Mutating a minibinder against an iron-only hydrogenase system regulator

The target, a bacterial iron-only hydrogenase system regulator or one domain of it: METRVALIGILIDDPDAVEKVNQILHQSSRWIVGRMGIPYHARNINIISVVVDAPQDEISRMSGLIGKLSGVTAKIAYAKLPNHEA

The starting binder, 94 residues long: SLEEELERRAEEIFREHLEQLIEKHARQIEGEEGAEEMRKRVYYILELLLEGVLVVLKPIIKEPEQVDAYFETLREILRKAKEGKIEVELSPPQ

Backbone model:
Amino acid sequence: METRVALIGILIDDPDAVEKVNQILHQSSRWIVGRMGIPYHARNINIISVVVDAPQDEISRMSGLIGKLSGVTAKIAYAKLPNHEA
Amino acid sequence: SLEEELERRAEEIFREHLEQLIEKHARQIEGEEGAEEMRKRVYYILELLLEGVLVVLKPIIKEPEQVDAYFETLREILRKAKEGKIEVELSPPQ
């Protein structure tokens, strides 16, 4: 199965969900190319940005699990292949 | 528009503060001979990671004055990453 590069933006506004999100990311760690965690204390939110290189069904599975959590918003964008470099 | 301003300001901060961090990470990962290719990969991945931040922040930012709060967040991210206090994990090439 071919893989795709996707970025997943995760906004967490319920602190009880942070550990749950991290557990899902850990289960998918083989697919993660890079991640960045950002506490935004001024608004009591946490932002996690993740770049994955994974089969489509894995991207859908992990984003679905994350997006179903209460207090969590997940948004996905797909990256174009590197051959479109300017 | 607000979206275009955010992306332009983020790229400006990226150039001034993040390039040093990218080169440091690239050298730590590849060593001397692979450093340029690793730098390009790190740059690409960090740009995507920042884009992921923008994707979830856009719906929250409704007023132009909130743009400054966004850039303060980016500066804090860069500062914590430089100090090793923020988790930024990049996988080596396969």

The site is a largely hydrophobic stretch of target β-strands, including L7, V33 to Y40 and I47 to V51. The binder lays its second helix across it, touches target I38 with its third helix, and pairs a short strand with the target's backbone around R35. All structures and outcomes here come from computation, and no affinity has been measured. Each mutant is made from the running best and compared with it.

How does predicted affinity change with the binder mutation I22→V?

It rises, and V22 is carried forward. Neither side chain at this first-helix position keeps contact with the target, so any effect is presumably indirect. Elsewhere, binder Y70 meets target R43 and binder T73 hydrogen-bonds to target Y40, while binder Y44 loses its hydrogen bond to the backbone of target K80.

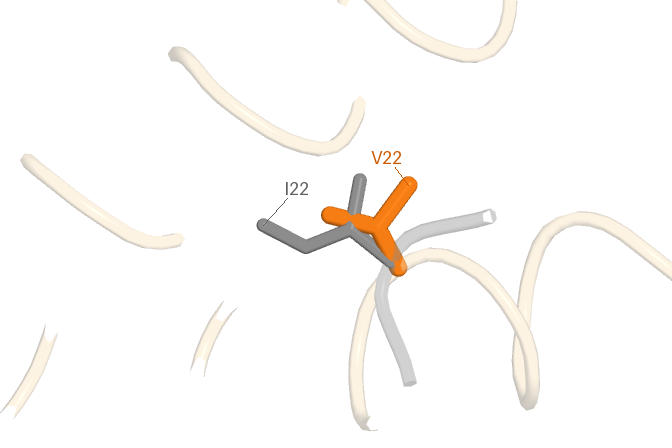
I22→V, with the old side chain gray and the new one orange; target residues, blue in these close-ups, are too distant to appear here. Throughout, dashed lines are the polar contacts of just the one model drawn; a bond that most other predictions lack is treated as absent in the text.

Does the L48→F, I86→V mutant show enhanced predicted affinity over the running best?

No, diminished. Binder L48, in the second helix, rests against target L7, V51 and A79; phenylalanine keeps these and adds V5. At loop position 86, valine grazes only target G37, where isoleucine also brushed I38 and P39. The ring may fit less well despite its reach, but either mutation could be responsible.

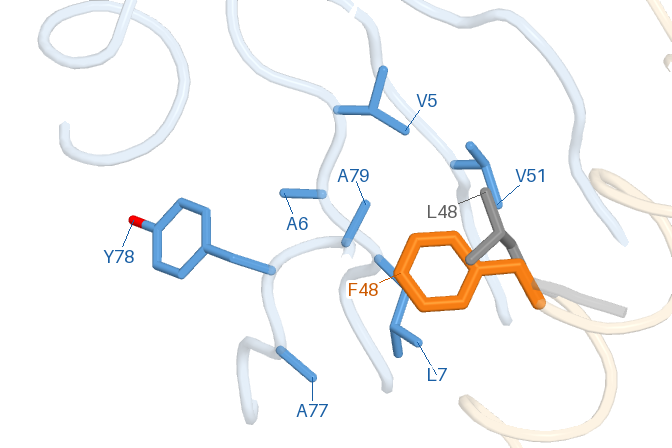
L48→F beside target V5, L7, V51 and A79.

Is the V56→I mutant predicted to bind more tightly or more loosely than the running best?

Neither; it is modelled to bind about as well, and V56 stays. This second-helix valine sits on target G9, I10, L11 and K75. Isoleucine also reaches target T73, but binder E51 and V53 lose contact with target L7 and I47, respectively, which may cancel any benefit.

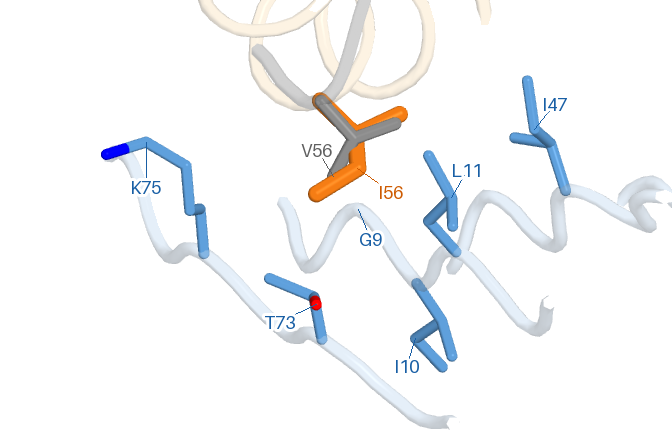
V56→I among target G9, I10, L11, T73 and K75.

After E11→S, how well is this binder expected to bind?

Probably about as well as before, so E11 stays. Neither residue at this first-helix position engages the target steadily, and the charge appears dispensable.

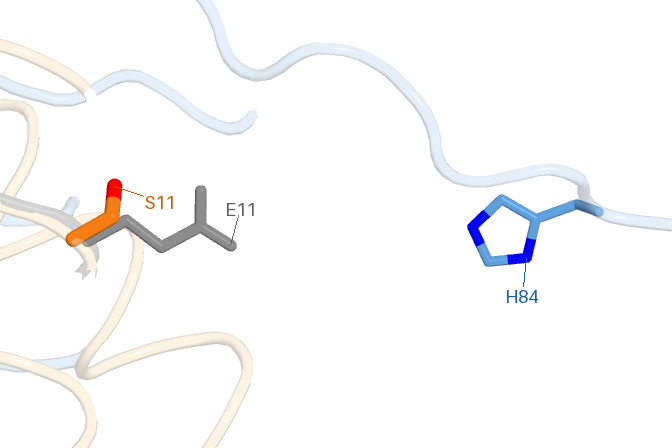
E11→S with target H84.

Describe the change in predicted affinity resulting from L49→N and L54→R.

It falls sharply, and the binder can no longer be placed with confidence. Binder L49 lies at the heart of the interface, against target G34, R35, M36, S49, V50 and V51, with a backbone hydrogen bond to S49. Binder L54 has no lasting target contact. Burying a polar amide in place of L49 is a likely cost, though the arginine may also disturb the binder's fold.

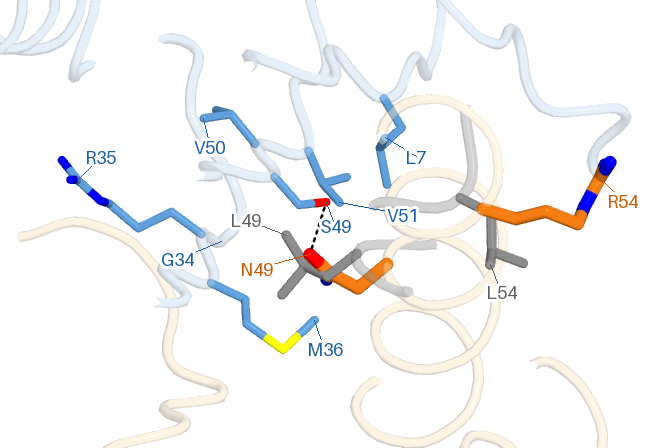
L49→N and L54→R, with target L7, G34 to M36 and S49 to V51.

Does L49→Q enhance predicted affinity over the running best?

No, it diminishes it, and again the binding position is uncertain. This single mutation isolates position 49. Glutamine is roughly leucine's size, which suggests that this patch needs a nonpolar side chain as well as bulk.

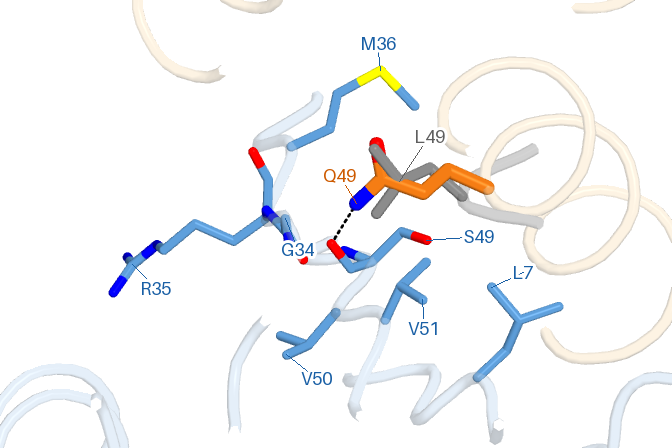
L49→Q, with target L7, G34 to M36 and S49 to V51.

Would you expect the V55→L, E87→S mutant to bind more tightly or more loosely?

More tightly, by prediction, and both mutations are kept. In the second helix, binder V55 touches only target K75, whereas the longer leucine also reaches L7 and I76. Loop position 87 keeps its backbone hydrogen bond to target G37 with either side chain. Broader hydrophobic packing is a plausible cause, but serine's share is unknown.

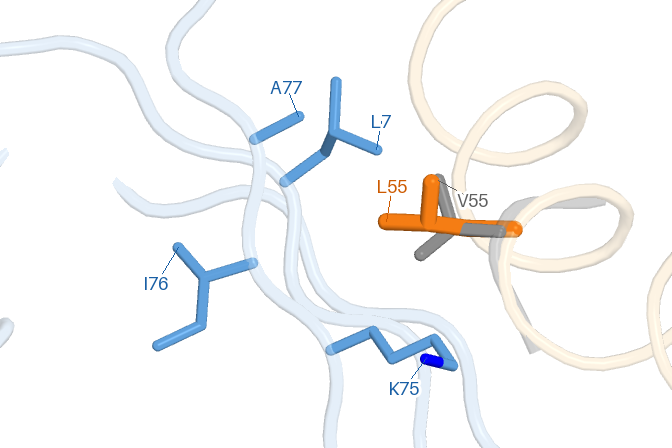
V55→L beside target L7, K75 and I76.

After F14→T and L48→F, how well is this binder expected to bind?

Probably less well than before. Binder position 14, in the first helix, stays clear of the target, while F48 again adds target V5. Two setbacks now share F48, casting suspicion on the ring, although removing F14 could weaken the binder's own packing.

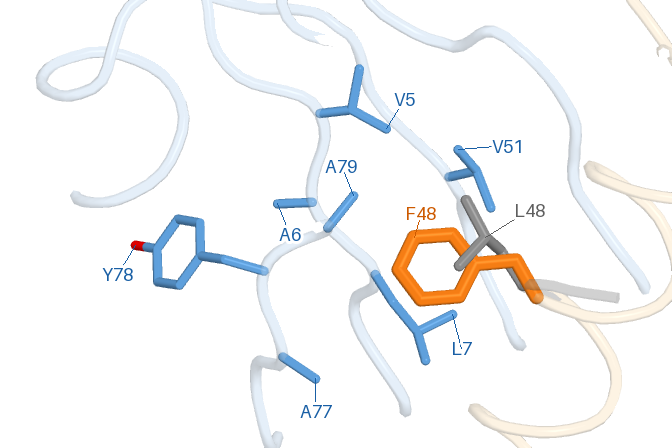
L48→F against target V5, L7, V51 and A79.

What happens to predicted affinity with V67→I?

It holds steady, and V67 stays. Neither side chain at this third-helix position settles against the target, so the extra carbon has no evident job at the interface.

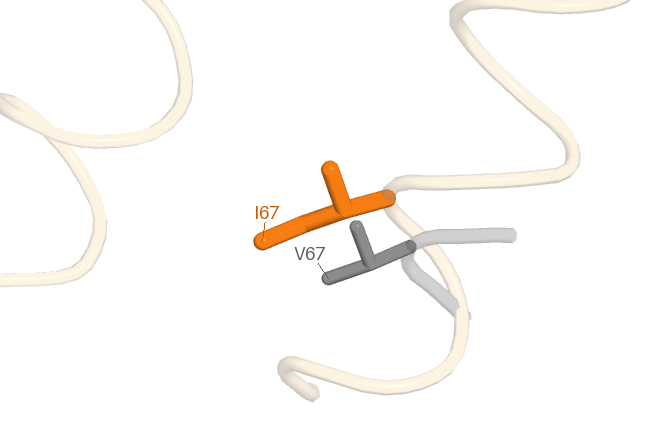
V67→I, with no target residue near enough to draw.

Does the G52→A mutant show enhanced predicted affinity?

No, comparable, so G52 stays. This second-helix glycine only skims target L7, G9 and S49, and alanine packs against L7 and S49. There seems to be room for a methyl group but no net reward; binder T73 meanwhile loses its hydrogen bond to target Y40.

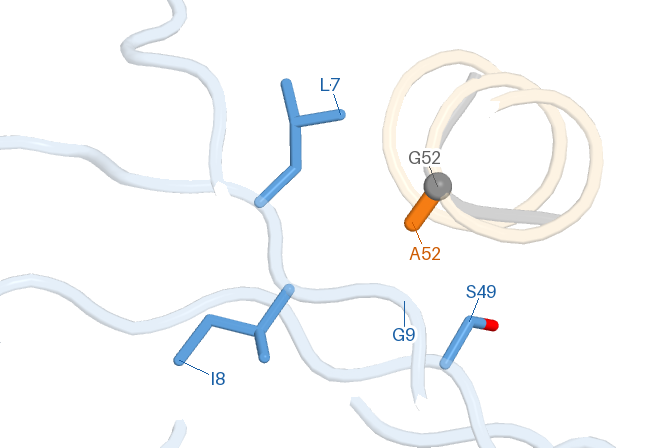
G52→A near target L7, G9 and S49.

Is the T73→W, E89→Q mutant predicted to bind more tightly or more loosely?

More tightly, and both mutations go forward. Binder T73, in the third helix, touches and hydrogen-bonds to target Y40. Tryptophan spreads across target I38, Y40 and I47 and hydrogen-bonds to the backbone of P39, a natural use of a broad ring bearing an NH. In the binder's strand, Q89 keeps the packing and backbone pairing that E89 has with target R35. The contacts point to tryptophan, though it is not tested alone.

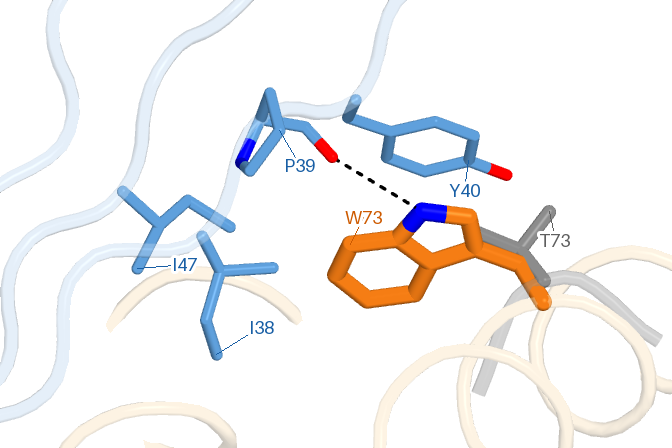
T73→W beside target I38, P39, Y40 and I47.

After L50→V and Y70→S, how well is this binder expected to bind?

Probably less well than before. Binder L50, in the second helix, leans on target M36, which the shorter valine scarcely reaches. In the third helix, Y70 has only glancing contact with target Y40, and serine with Y40 and R43. Binder Y44 also leaves target V5. Thinner packing may explain the loss, but the mutations cannot be separated.

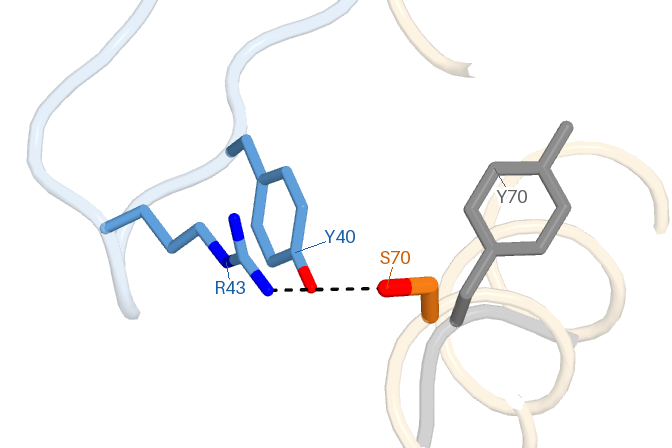
Y70→S near target Y40 and R43.

Describe the change in predicted affinity resulting from W73→N and S91→E.

It falls steeply. Asparagine gives up tryptophan's packing and hydrogen bond, merely brushing target Y40. Binder S91, in the strand, hydrogen-bonds to the backbones of target I32 and V33 and packs against V33; glutamate loses all this and sits near the like-charged target D53. Binder Q89 also unpairs from target R35. Both lost packing and repulsion may contribute.

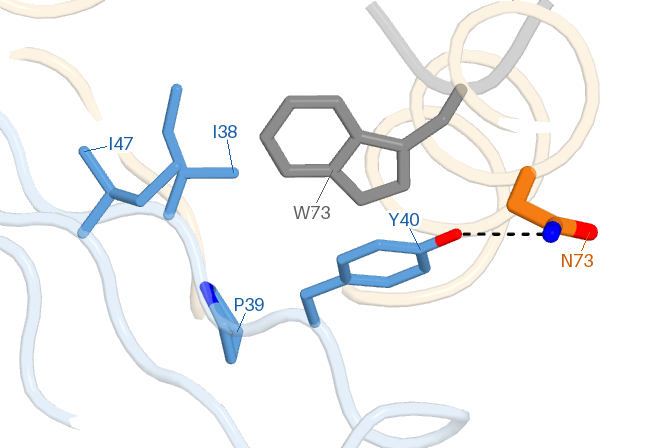
W73→N beside target I38, P39, Y40 and I47.

Does L90→Q enhance predicted affinity over the running best?

No, it diminishes it. Binder L90, in the strand, touches target V33 and G34 only lightly, and glutamine has no stable contact. The binder shifts: its W73 leaves target I38 and Y40, and its L2 and E5 meet Y40 instead. Leucine may help hold the binder in register.

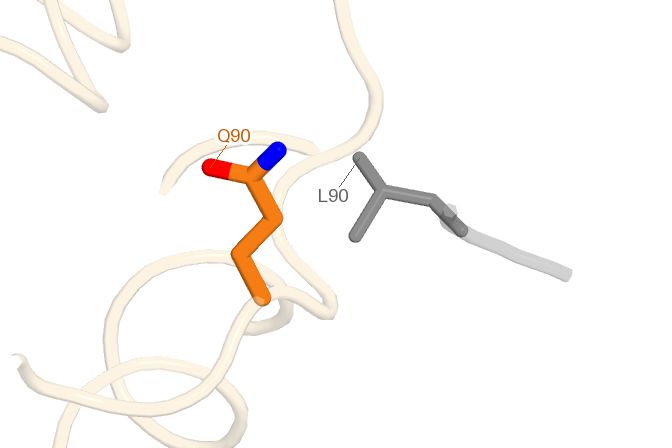
L90→Q, with the old binder laid onto the new pose and no target residue close enough to draw.

Would you expect the V53→M, L57→V mutant to bind more tightly or more loosely?

Neither; predicted binding is similar, and the pair is set aside. In the second helix, binder V53 contacts target I38 and I47, while methionine keeps only I38. Position 57 touches I47 as either leucine or valine. Contacts elsewhere come and go, so these hydrophobic swaps appear to balance out.

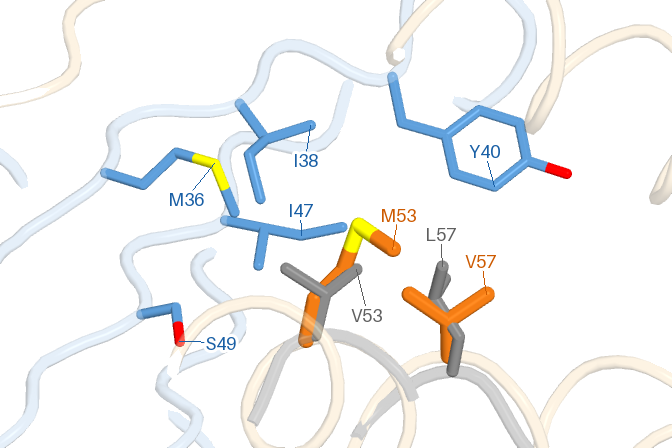
V53→M and L57→V near target M36, I38, Y40 and I47.

After L48→W and V56→N, how well is this binder expected to bind?

Probably far less well than before. Tryptophan adds target A6, A77 and Y78 to leucine's partners. Asparagine keeps target G9 and L11 but loses I10 and K75. Binder V53 and L55 also lose target I47 and I76, respectively. An oversized ring could lift the helix, and an amide suits valine's hydrophobic seat poorly; either or both may be at work.

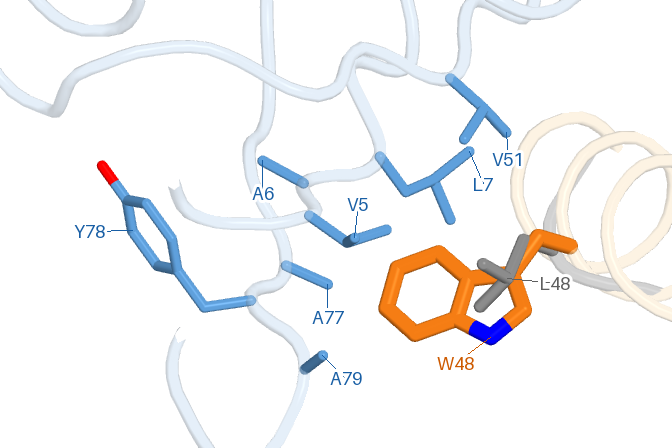
L48→W among target L7, V51 and A77 to A79.

How does predicted affinity change with I77→M?

It rises, and M77 is kept. Both side chains at this third-helix position rest on target I38, so no new partner explains the gain. Flexible, unbranched methionine may simply fit that surface more closely.

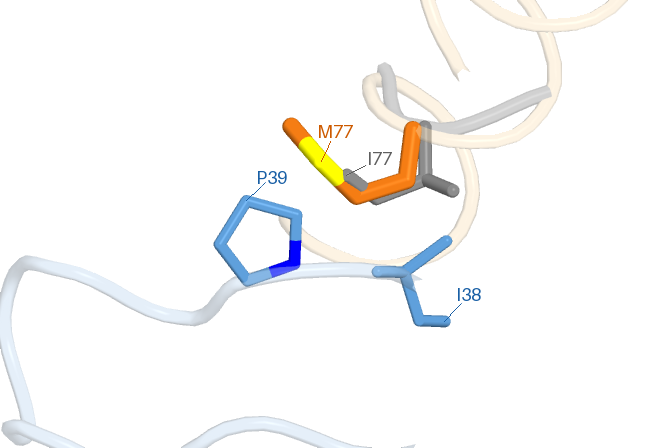
I77→M beside target I38 and P39.

Does the Q28→S mutant show enhanced predicted affinity?

No, it is greatly diminished. Neither residue at this first-helix position holds a target contact. Binder W73 loses packing on target P39 while binder Q89 gains it on target R35, which hardly accounts for so large a drop. Serine is a poorer helix former, so an effect on the fold is possible.

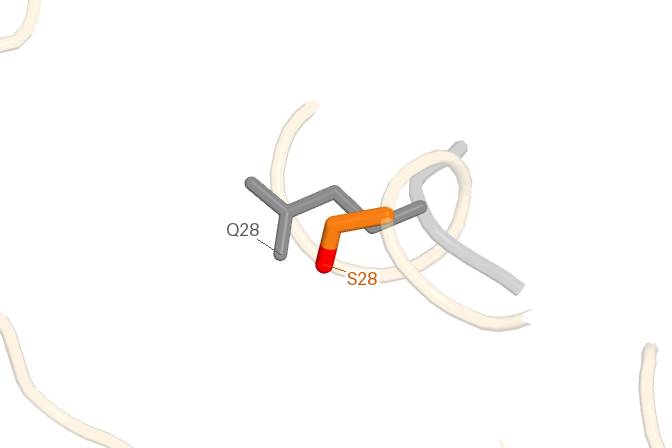
Q28→S, with no target residue close enough to draw.

Is the S91→A mutant predicted to bind more tightly or more loosely?

Neither; it is modelled to bind about as well, and S91 stays. Alanine preserves both the backbone pairing and the packing with target V33, suggesting that the hydroxyl is unnecessary.

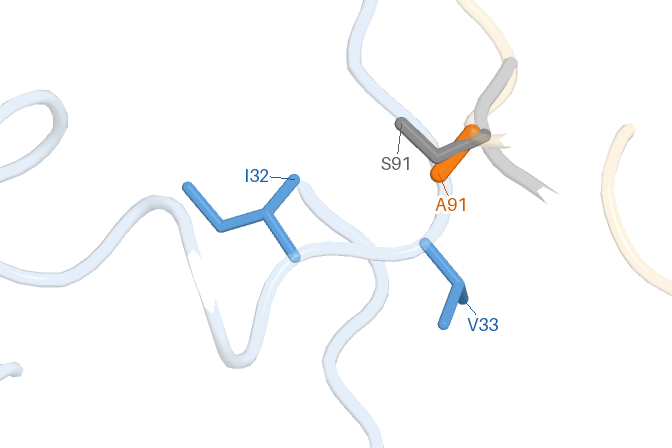
S91→A beside target I32 and V33.

The best design overall carries I22→V, V55→L, T73→W, I77→M, E87→S and E89→Q. Its interface is modelled confidently, and it is predicted to bind far better than the starting binder.

Its sequence: SLEEELERRAEEIFREHLEQLVEKHARQIEGEEGAEEMRKRVYYILELLLEGVLLVLKPIIKEPEQVDAYFEWLREMLRKAKEGKISVQLSPPQ

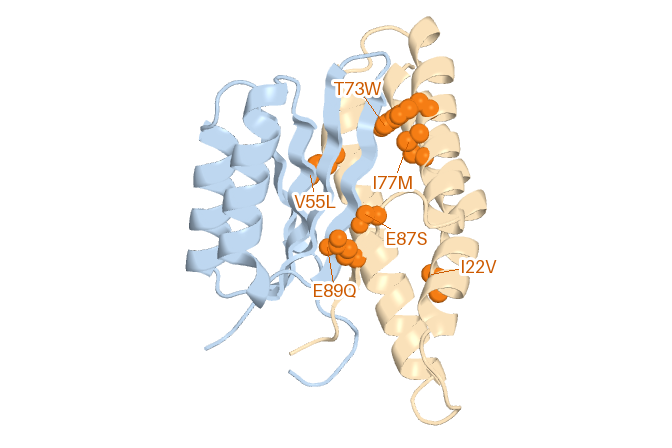
The final complex, with the target pale blue, the binder pale orange and the side chains changed from the start as orange spheres.

Against this target, the predictions favor a hydrophobic second helix centered on binder L49, over target G34 to M36 and S49 to V51. Around it they favor aliphatic side chains: leucine at 48 by target L7 and V51, leucine at 50 on target M36, leucine at 55 by target K75 and I76, and valine or isoleucine at 56 on target G9 to L11. In the third helix they favor methionine at 77 on target I38 and, on evidence from paired mutations, tryptophan at 73 across target I38 to Y40 and I47. The binder's strand does best paired with target V33 and R35, with leucine at 90 and a small neutral residue at 91.

The predictions disfavor polar residues at 49 and 90, and serine at 28 despite its lack of target contact. Less certainly, since each comes with another mutation, they disfavor aromatic rings at 48, asparagine at 56 or 73, and a negative charge at 91 near target D53.